# Side-chain swaps in a nanobody designed against Filamin-A

The target is Filamin-A from Platyhelminthes: MVTGPQRSMGYSQADAVTCSGAGLTQAYIGATNSFTVNAQNAGNDVLYVGVSGPVVPCEEVNIKHLGDNLFGVQYSVRDRGRHYIMVKWGETHIPGSPFIVDVI

The starting nanobody, numbered sequentially along its chain, is: QVQLVESGGGLVQVGGSLRLSCVVSGSNVRLLIMGWYRQAPGKRREMVADITSDGRTRYAGSVKGRFTISRDNAKKTSYLQMNNVKPEDTGVYYCRLISDDDYWGQGTQVTVSS

The predicted pose of the binder on its target:
Amino acid sequence: MVTGPQRSMGYSQADAVTCSGAGLTQAYIGATNSFTVNAQNAGNDVLYVGVSGPVVPCEEVNIKHLGDNLFGVQYSVRDRGRHYIMVKWGETHIPGSPFIVDVI
Amino acid sequence: QVQLVESGGGLVQVGGSLRLSCVVSGSNVRLLIMGWYRQAPGKRREMVADITSDGRTRYAGSVKGRFTISRDNAKKTSYLQMNNVKPEDTGVYYCRLISDDDYWGQGTQVTVSS
Repeated sequence: MVTGPQRSMGYSQADAVTCSGAGLTQAYIGATNSFTVNAQNAGNDVLYVGVSGPVVPCEEVNIKHLGDNLFGVQYSVRDRGRHYIMVKWGETHIPGSPFIVDVI
Repeated sequence: QVQLVESGGGLVQVGGSLRLSCVVSGSNVRLLIMGWYRQAPGKRREMVADITSDGRTRYAGSVKGRFTISRDNAKKTSYLQMNNVKPEDTGVYYCRLISDDDYWGQGTQVTVSS
């Protein structure tokens, strides 16, 4: 792990990534559930998003680049119950990940 | 590197009990969510139980009240206590660790016989 604030330029800044959108707090079967990931101040890395449901381990997720390290995320769920939404910048979970979303 | 080692599987009679264990090996691994899934012949792999780092649990409806998940963070271990087992509980049980990566064990067979 690269050490704290004295690191050289170019390190991943997962703690600078933010997320927003209704899909981080609630989700519905049969709907397109969505949120936005803002990594504009987080350096250059790769966005990973995973959704784990209460029956199946993985749900379908689509990520679109909106430019300038801004991403639109859409996901589907098939079962009622607790889902985990994992959002990582490179190898590191962003603040708040895994997010918990209860599907009603 | 991270490895998940399952133990405790085998043959158990209907109504009996069995305890599965999953030990996580490797350094610098965050134990975010530890869980168990199972796969019966001809069916997809499905969640049985999991537990978050702060102790919140999920259970499949078919095992609620009969199975208990727990974890020992000092030993990097999750446990699945299976009580009052039924023929429908037969399958391969896989431990899962949600960490910075998503890890799976090799699976252990549980066979419930009458």

All structures and binding effects described here are computed predictions, and none has been measured.

## Step 1: What do Asp50 to Glu and Asp100 to Phe do together?

Swaps are made in the reference, the best binder so far, which for now is the starting design. Asp50 in CDR2 hydrogen-bonds to and packs against target Tyr84. The backbone of Asp100 in CDR3 hydrogen-bonds to target Lys88.

Result: The pair is predicted to be damaging and is dropped. No reliable pose emerges, and either swap could be responsible.

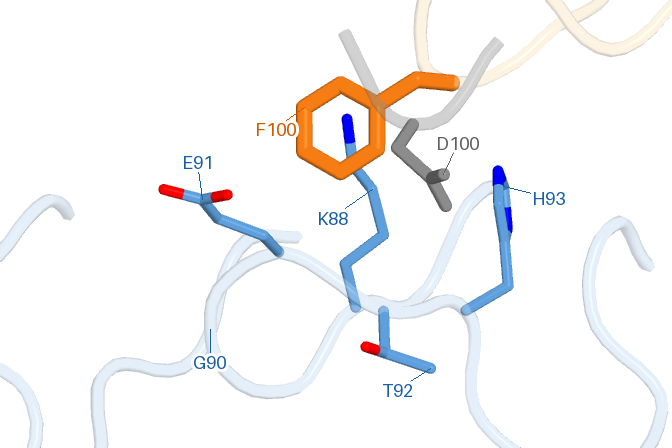
Asp100 to Phe, with the old side chain gray, the new one orange and target residues, including Lys88 and His93, blue. The close-ups each come from a single predicted structure, whose polar contacts are dashed; only those that persist from model to model count as bonds in the text.

## Step 2: How does Asp50 to Asn fare?

This swap removes the charge from the binder residue bonded to target Tyr84 while keeping its size.

Result: Predicted affinity decreases, and the binder's placement becomes uncertain. A carboxylate may accept the tyrosine's hydrogen bond better than an amide does. Asp50 stays.

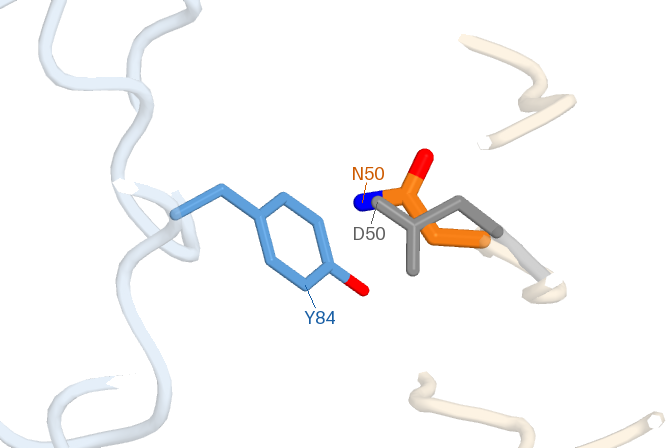
Asp50 to Asn beside target Tyr84, overlaid on the reference pose.

## Step 3: What about Ile33 to Val, Ser99 to Asp and Asp100 to Phe?

Ile33 in CDR1 rests on target Tyr84 and Pro98. Ser99 and Asp100 make backbone hydrogen bonds to target His93 and Lys88, respectively.

Result: Predicted affinity is much higher, and this variant becomes the reference.

Phe100 nestles against target Tyr48, Val49, Gly50, Met86, Lys88 and His93. Asp99 hydrogen-bonds to and packs against target His93, while Val33 keeps its predecessor's partners. The pose shifts, loosening framework contacts with target Pro54 and Pro57. Binder Asp50 gains a salt bridge to target Arg82, Leu32 reaches target Met86, and Arg30 bonds to the backbone of target Glu91.

Burying the aromatic ring plausibly helps, though no swap is isolated. In step 1, Phe100 may have been undermined by Glu50 or lacked these companions.

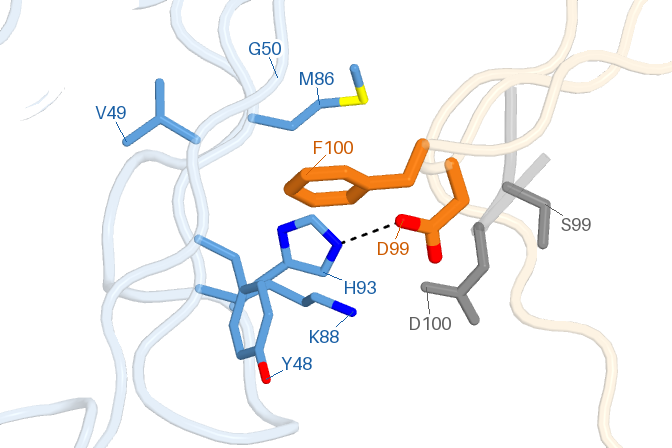
Asp100 to Phe and Ser99 to Asp near target Tyr48, Met86, Lys88 and His93, with the old binder overlaid on the new pose.

## Step 4: What follows from Asp50 to Thr with Asp102 to Thr?

Asp50 now engages target Arg82 and Tyr84. The binder's Asp102, in CDR3, lies against target Pro57.

Result: The modelled interface deteriorates sharply, leaving no dependable pose. Threonine cannot form the salt bridge, but either swap may contribute. Neither is kept.

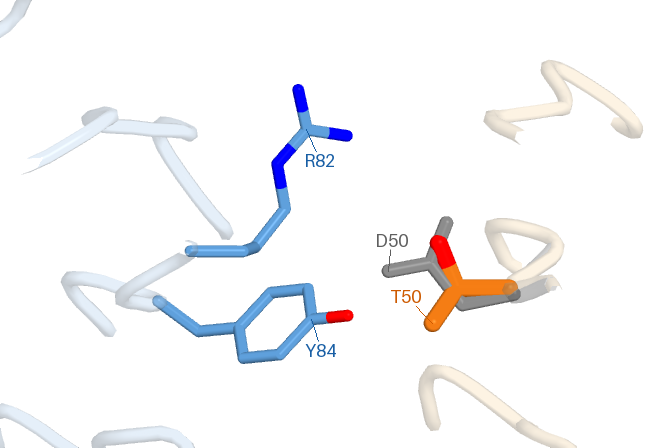
Asp50 to Thr near target Arg82 and Tyr84, overlaid on the reference pose.

## Step 5: What does Asp102 to Asn do alone?

An amide replaces the binder carboxylate beside target Pro57.

Result: This swap is expected to reduce affinity greatly and is discarded. The complex cannot be modelled with confidence, which simple packing against a proline does not explain.

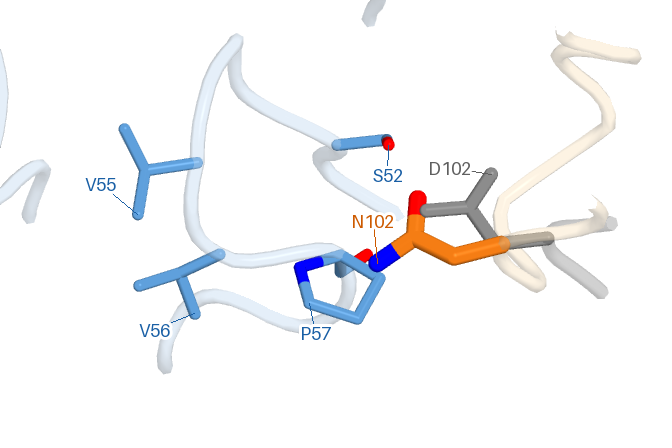
Asp102 to Asn near target Ser52, Val56 and Pro57, overlaid on the reference pose.

## Step 6: How do Phe100 to Arg and Asp102 to Gln compare with the reference?

Phe100 occupies the patch around target Gly50, Met86 and Lys88, while binder Asp102 touches target Pro57.

Result: Predicted affinity is far lower, with no settled pose, so the reference stands. Arginine may clash electrostatically with target Lys88, although step 5 shows that changing position 102 can be costly by itself.

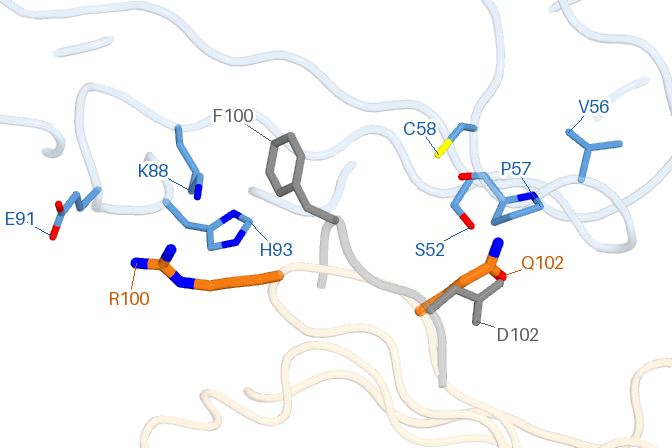
Phe100 to Arg and Asp102 to Gln near target Pro57, Lys88 and His93, overlaid on the reference pose.

## Step 7: What comes of Thr52 to Trp, Arg58 to Gln and Phe100 to Ile?

In CDR2, Thr52 touches target Pro98. Arg58 lies against the like-charged target Arg82 and forms a salt bridge with the target's Asp102. Phe100 covers the patch around target Met86.

Result: The trio is predicted to be severely damaging and is set aside. Without a credible pose, crowding by tryptophan, a lost salt bridge and the missing ring all remain possible causes.

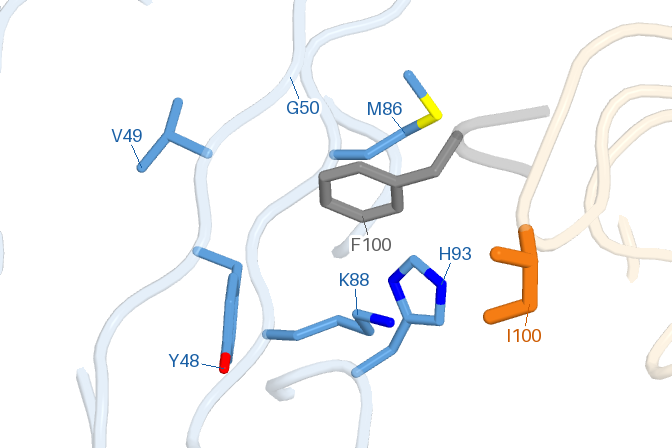
Phe100 to Ile near target Tyr48, Met86 and Lys88, overlaid on the reference pose.

## Step 8: What happens with Phe100 to Pro?

This swap changes only the binder ring lying against target Tyr48 to Gly50, Met86, Lys88 and His93.

Result: Predicted affinity decreases steeply, and no clear binding position is found. Proline probably covers too little of the patch and may also distort the loop. Phe100 stays.

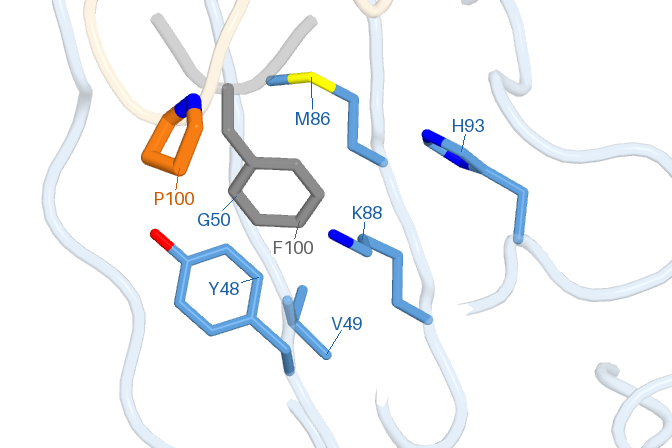
Phe100 to Pro near target Tyr48, Gly50, Met86 and Lys88.

## Step 9: How does Asp99 to Glu affect the interface?

Asp99 hydrogen-bonds to target His93 and packs against it. Glutamate carries the same charge one carbon farther out.

Result: The modelled interface deteriorates badly, and its geometry becomes uncertain. Charge alone seems insufficient, and the bond may require aspartate's shorter reach. The swap is dropped.

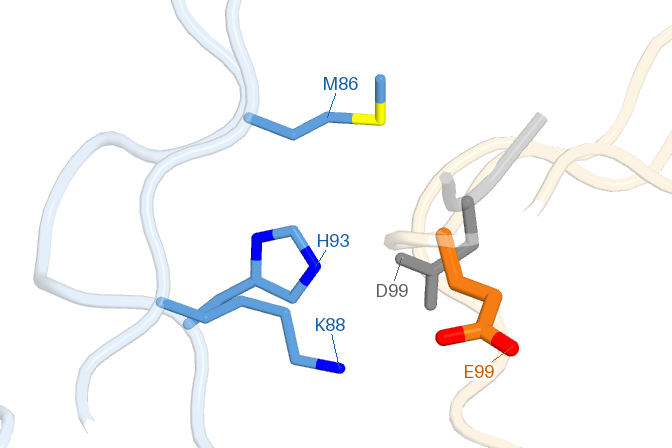
Asp99 to Glu near target Met86, Lys88 and His93.

## Step 10: What is the effect of Ile98 to Val?

Ile98 in CDR3 leans on target Tyr84. Valine is one methyl group smaller.

Result: Predicted affinity is much lower, with no trustworthy pose, and Ile98 remains. Valine may be too short to pack well against the target here.

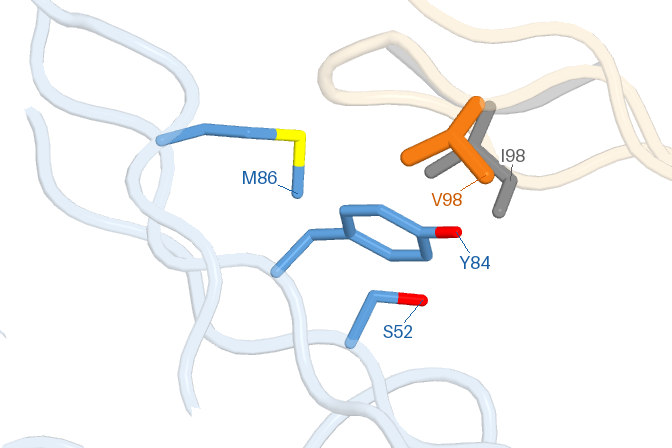
Ile98 to Val near target Ser52, Tyr84 and Met86.

## Step 11: Where does Asp50 to Trp lead?

A large aromatic group replaces the acid that pairs with target Arg82 and Tyr84.

Result: The swap is predicted to be highly damaging and is rejected. No convincing complex forms in the model. Like the other replacements at position 50, tryptophan presumably cannot reproduce aspartate's compact, charged fit.

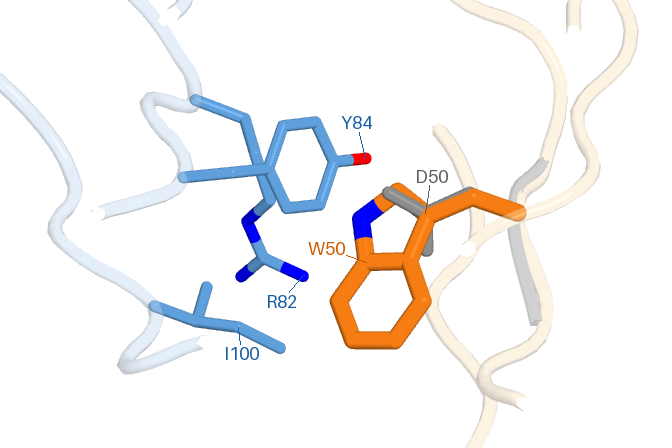
Asp50 to Trp near target Arg82, Tyr84 and Ile100, overlaid on the reference pose.

## Step 12: What do Leu32 to Arg and Asp99 to Trp bring?

Leu32 in CDR1 sits against target Met86, His93 and Pro98. Asp99 bonds to the same histidine.

Result: Together they are expected to reduce affinity drastically, and neither is retained. The pose is unresolved. A charge on a largely nonpolar surface could be at fault, as could extra bulk beside target His93.

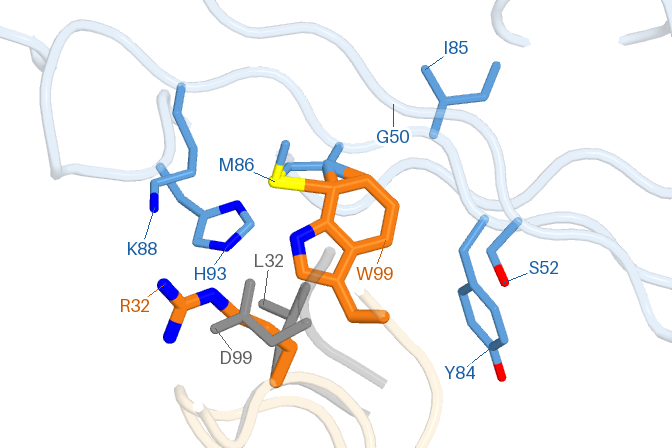
Leu32 to Arg and Asp99 to Trp near target Tyr84, Met86 and His93.

## Step 13: How does Arg30 to Tyr play out?

Arg30 in CDR1 hydrogen-bonds to the backbone of target Glu91.

Result: The swap is predicted to be advantageous and enters the reference. Tyr30 gives up that bond and packs against target His93. Contact between the rings may be worth more than a hydrogen bond from a long, flexible side chain.

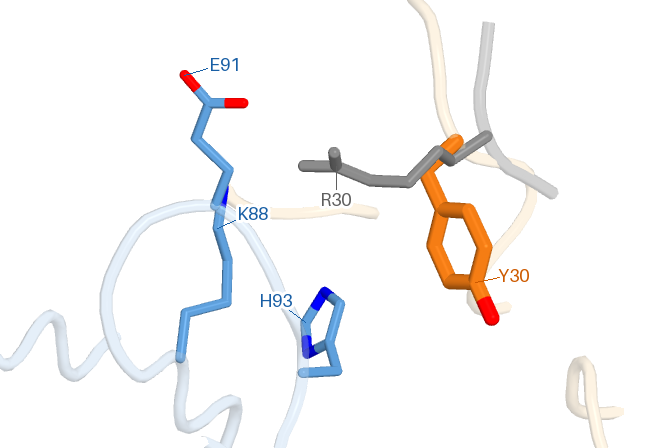
Arg30 to Tyr near target Lys88, Glu91 and His93.

## Step 14: What happens with Tyr30 to Phe and Arg96 to Lys?

Tyr30 rests on target His93. Arg96 in CDR3 hydrogen-bonds to target Ser52 and the backbone of target Gly53.

Result: Predicted affinity decreases greatly, so the reference is unchanged. Phe30 only grazes the histidine, and Lys96 finds no lasting partner. The pose shifts, parting binder Asp50 from its salt bridge and binder Asp102 from target Pro57. Tyrosine's hydroxyl or arginine's branched hydrogen-bonding tip may help position the binder, but this pair cannot distinguish them.

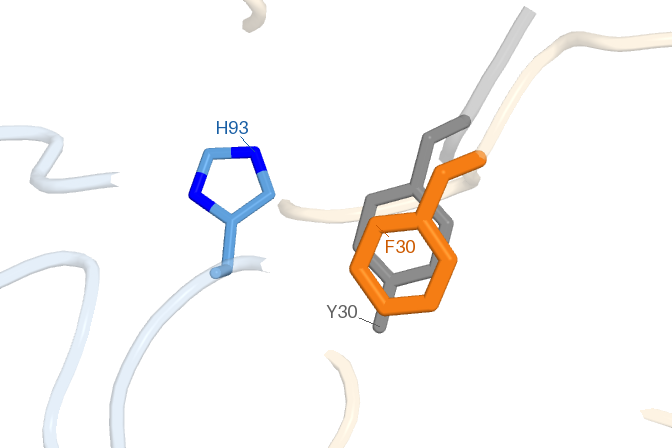
Tyr30 to Phe beside target His93.

## Step 15: What about Arg58 to Phe with Ile98 to Leu?

Arg58 touches target Arg82 and Ile100 and pairs with the target's Asp102. Ile98 at this point contacts target Tyr84 and Met86.

Result: The modelled interface improves, and both swaps join the reference.

Phe58 keeps the packing on target Arg82 and Ile100, shedding both the salt bridge and the like-charge pairing. Leu98 extends its contacts to target Ser52, and Asp99 packs on target His93 again. Binder Arg96 loses its bond to target Gly53, and binder Asp102 leaves target Pro57. Less repulsion and fuller packing could each explain the gain.

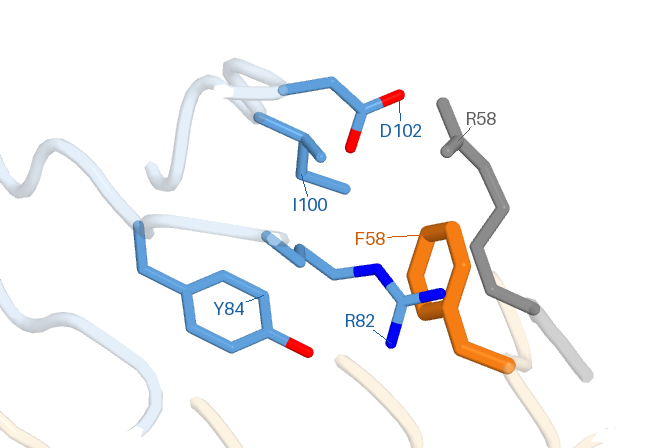
Arg58 to Phe near target Arg82, Tyr84, Ile100 and Asp102.

## Step 16: How do Leu98 to Ala and Phe100 to Asn fare?

Leu98 touches target Ser52, Tyr84 and Met86, next to the patch covered by Phe100.

Result: Predicted affinity is far lower, and both swaps are discarded. Ala98 reaches only target Tyr84, while Asn100 trades broad packing for a hydrogen bond to target Lys88. Asp99 stops packing on target His93. Regained contacts, Val33 with target Pro98 and binder Asp102 with target Pro57, apparently cannot offset so much lost nonpolar surface.

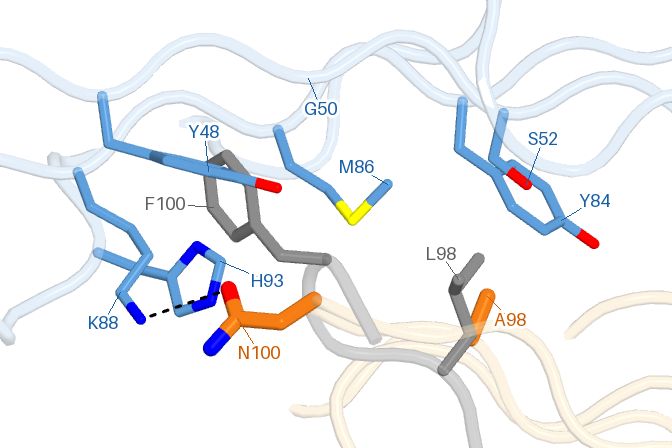
Phe100 to Asn and Leu98 to Ala near target Tyr48, Tyr84, Met86 and Lys88.

## What this target wants from a binder

The best design overall comes from step 15: QVQLVESGGGLVQVGGSLRLSCVVSGSNVYLLVMGWYRQAPGKRREMVADITSDGRTFYAGSVKGRFTISRDNAKKTSYLQMNNVKPEDTGVYYCRLLDFDDYWGQGTQVTVSS

It carries Tyr30, Val33, Phe58, Leu98, Asp99 and Phe100. Its interface is confidently modelled, and its predicted affinity is far higher than the starting design's.

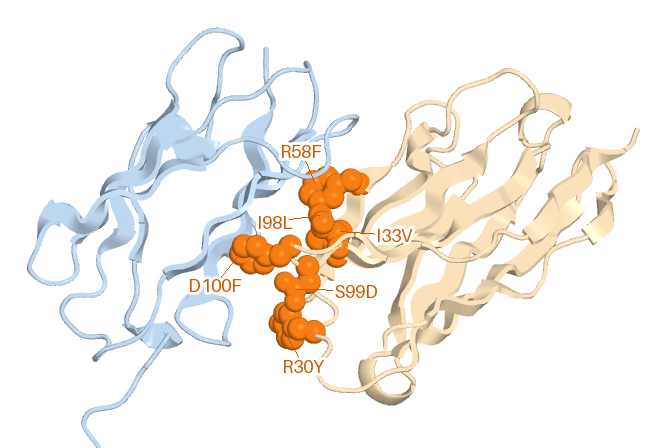
The final complex, with the target pale blue, the binder pale orange and side chains that differ from the start as orange spheres.

The predictions favor broad nonpolar coverage of the target's strands. That means phenylalanine at binder position 100, over target Tyr48 to Gly50, Met86 and Lys88, and a full-sized aliphatic residue at 98, against target Tyr84 and Met86. Leu32 and Val33 extend this surface, and Phe58 meets target Arg82 and Ile100, though its own contribution is never isolated.

The favored polar contacts use short acids: Asp50 for target Tyr84 and Asp99 for target His93, with Tyr30 also packing on that histidine. Binder Asp102 appears worth keeping, for reasons the contacts leave unclear.

The predictions argue against shrinking positions 98 and 100, neutralizing or enlarging Asp50, and lengthening Asp99. Arginine at 32 or 100 also looks unpromising, although each is tested only alongside another swap.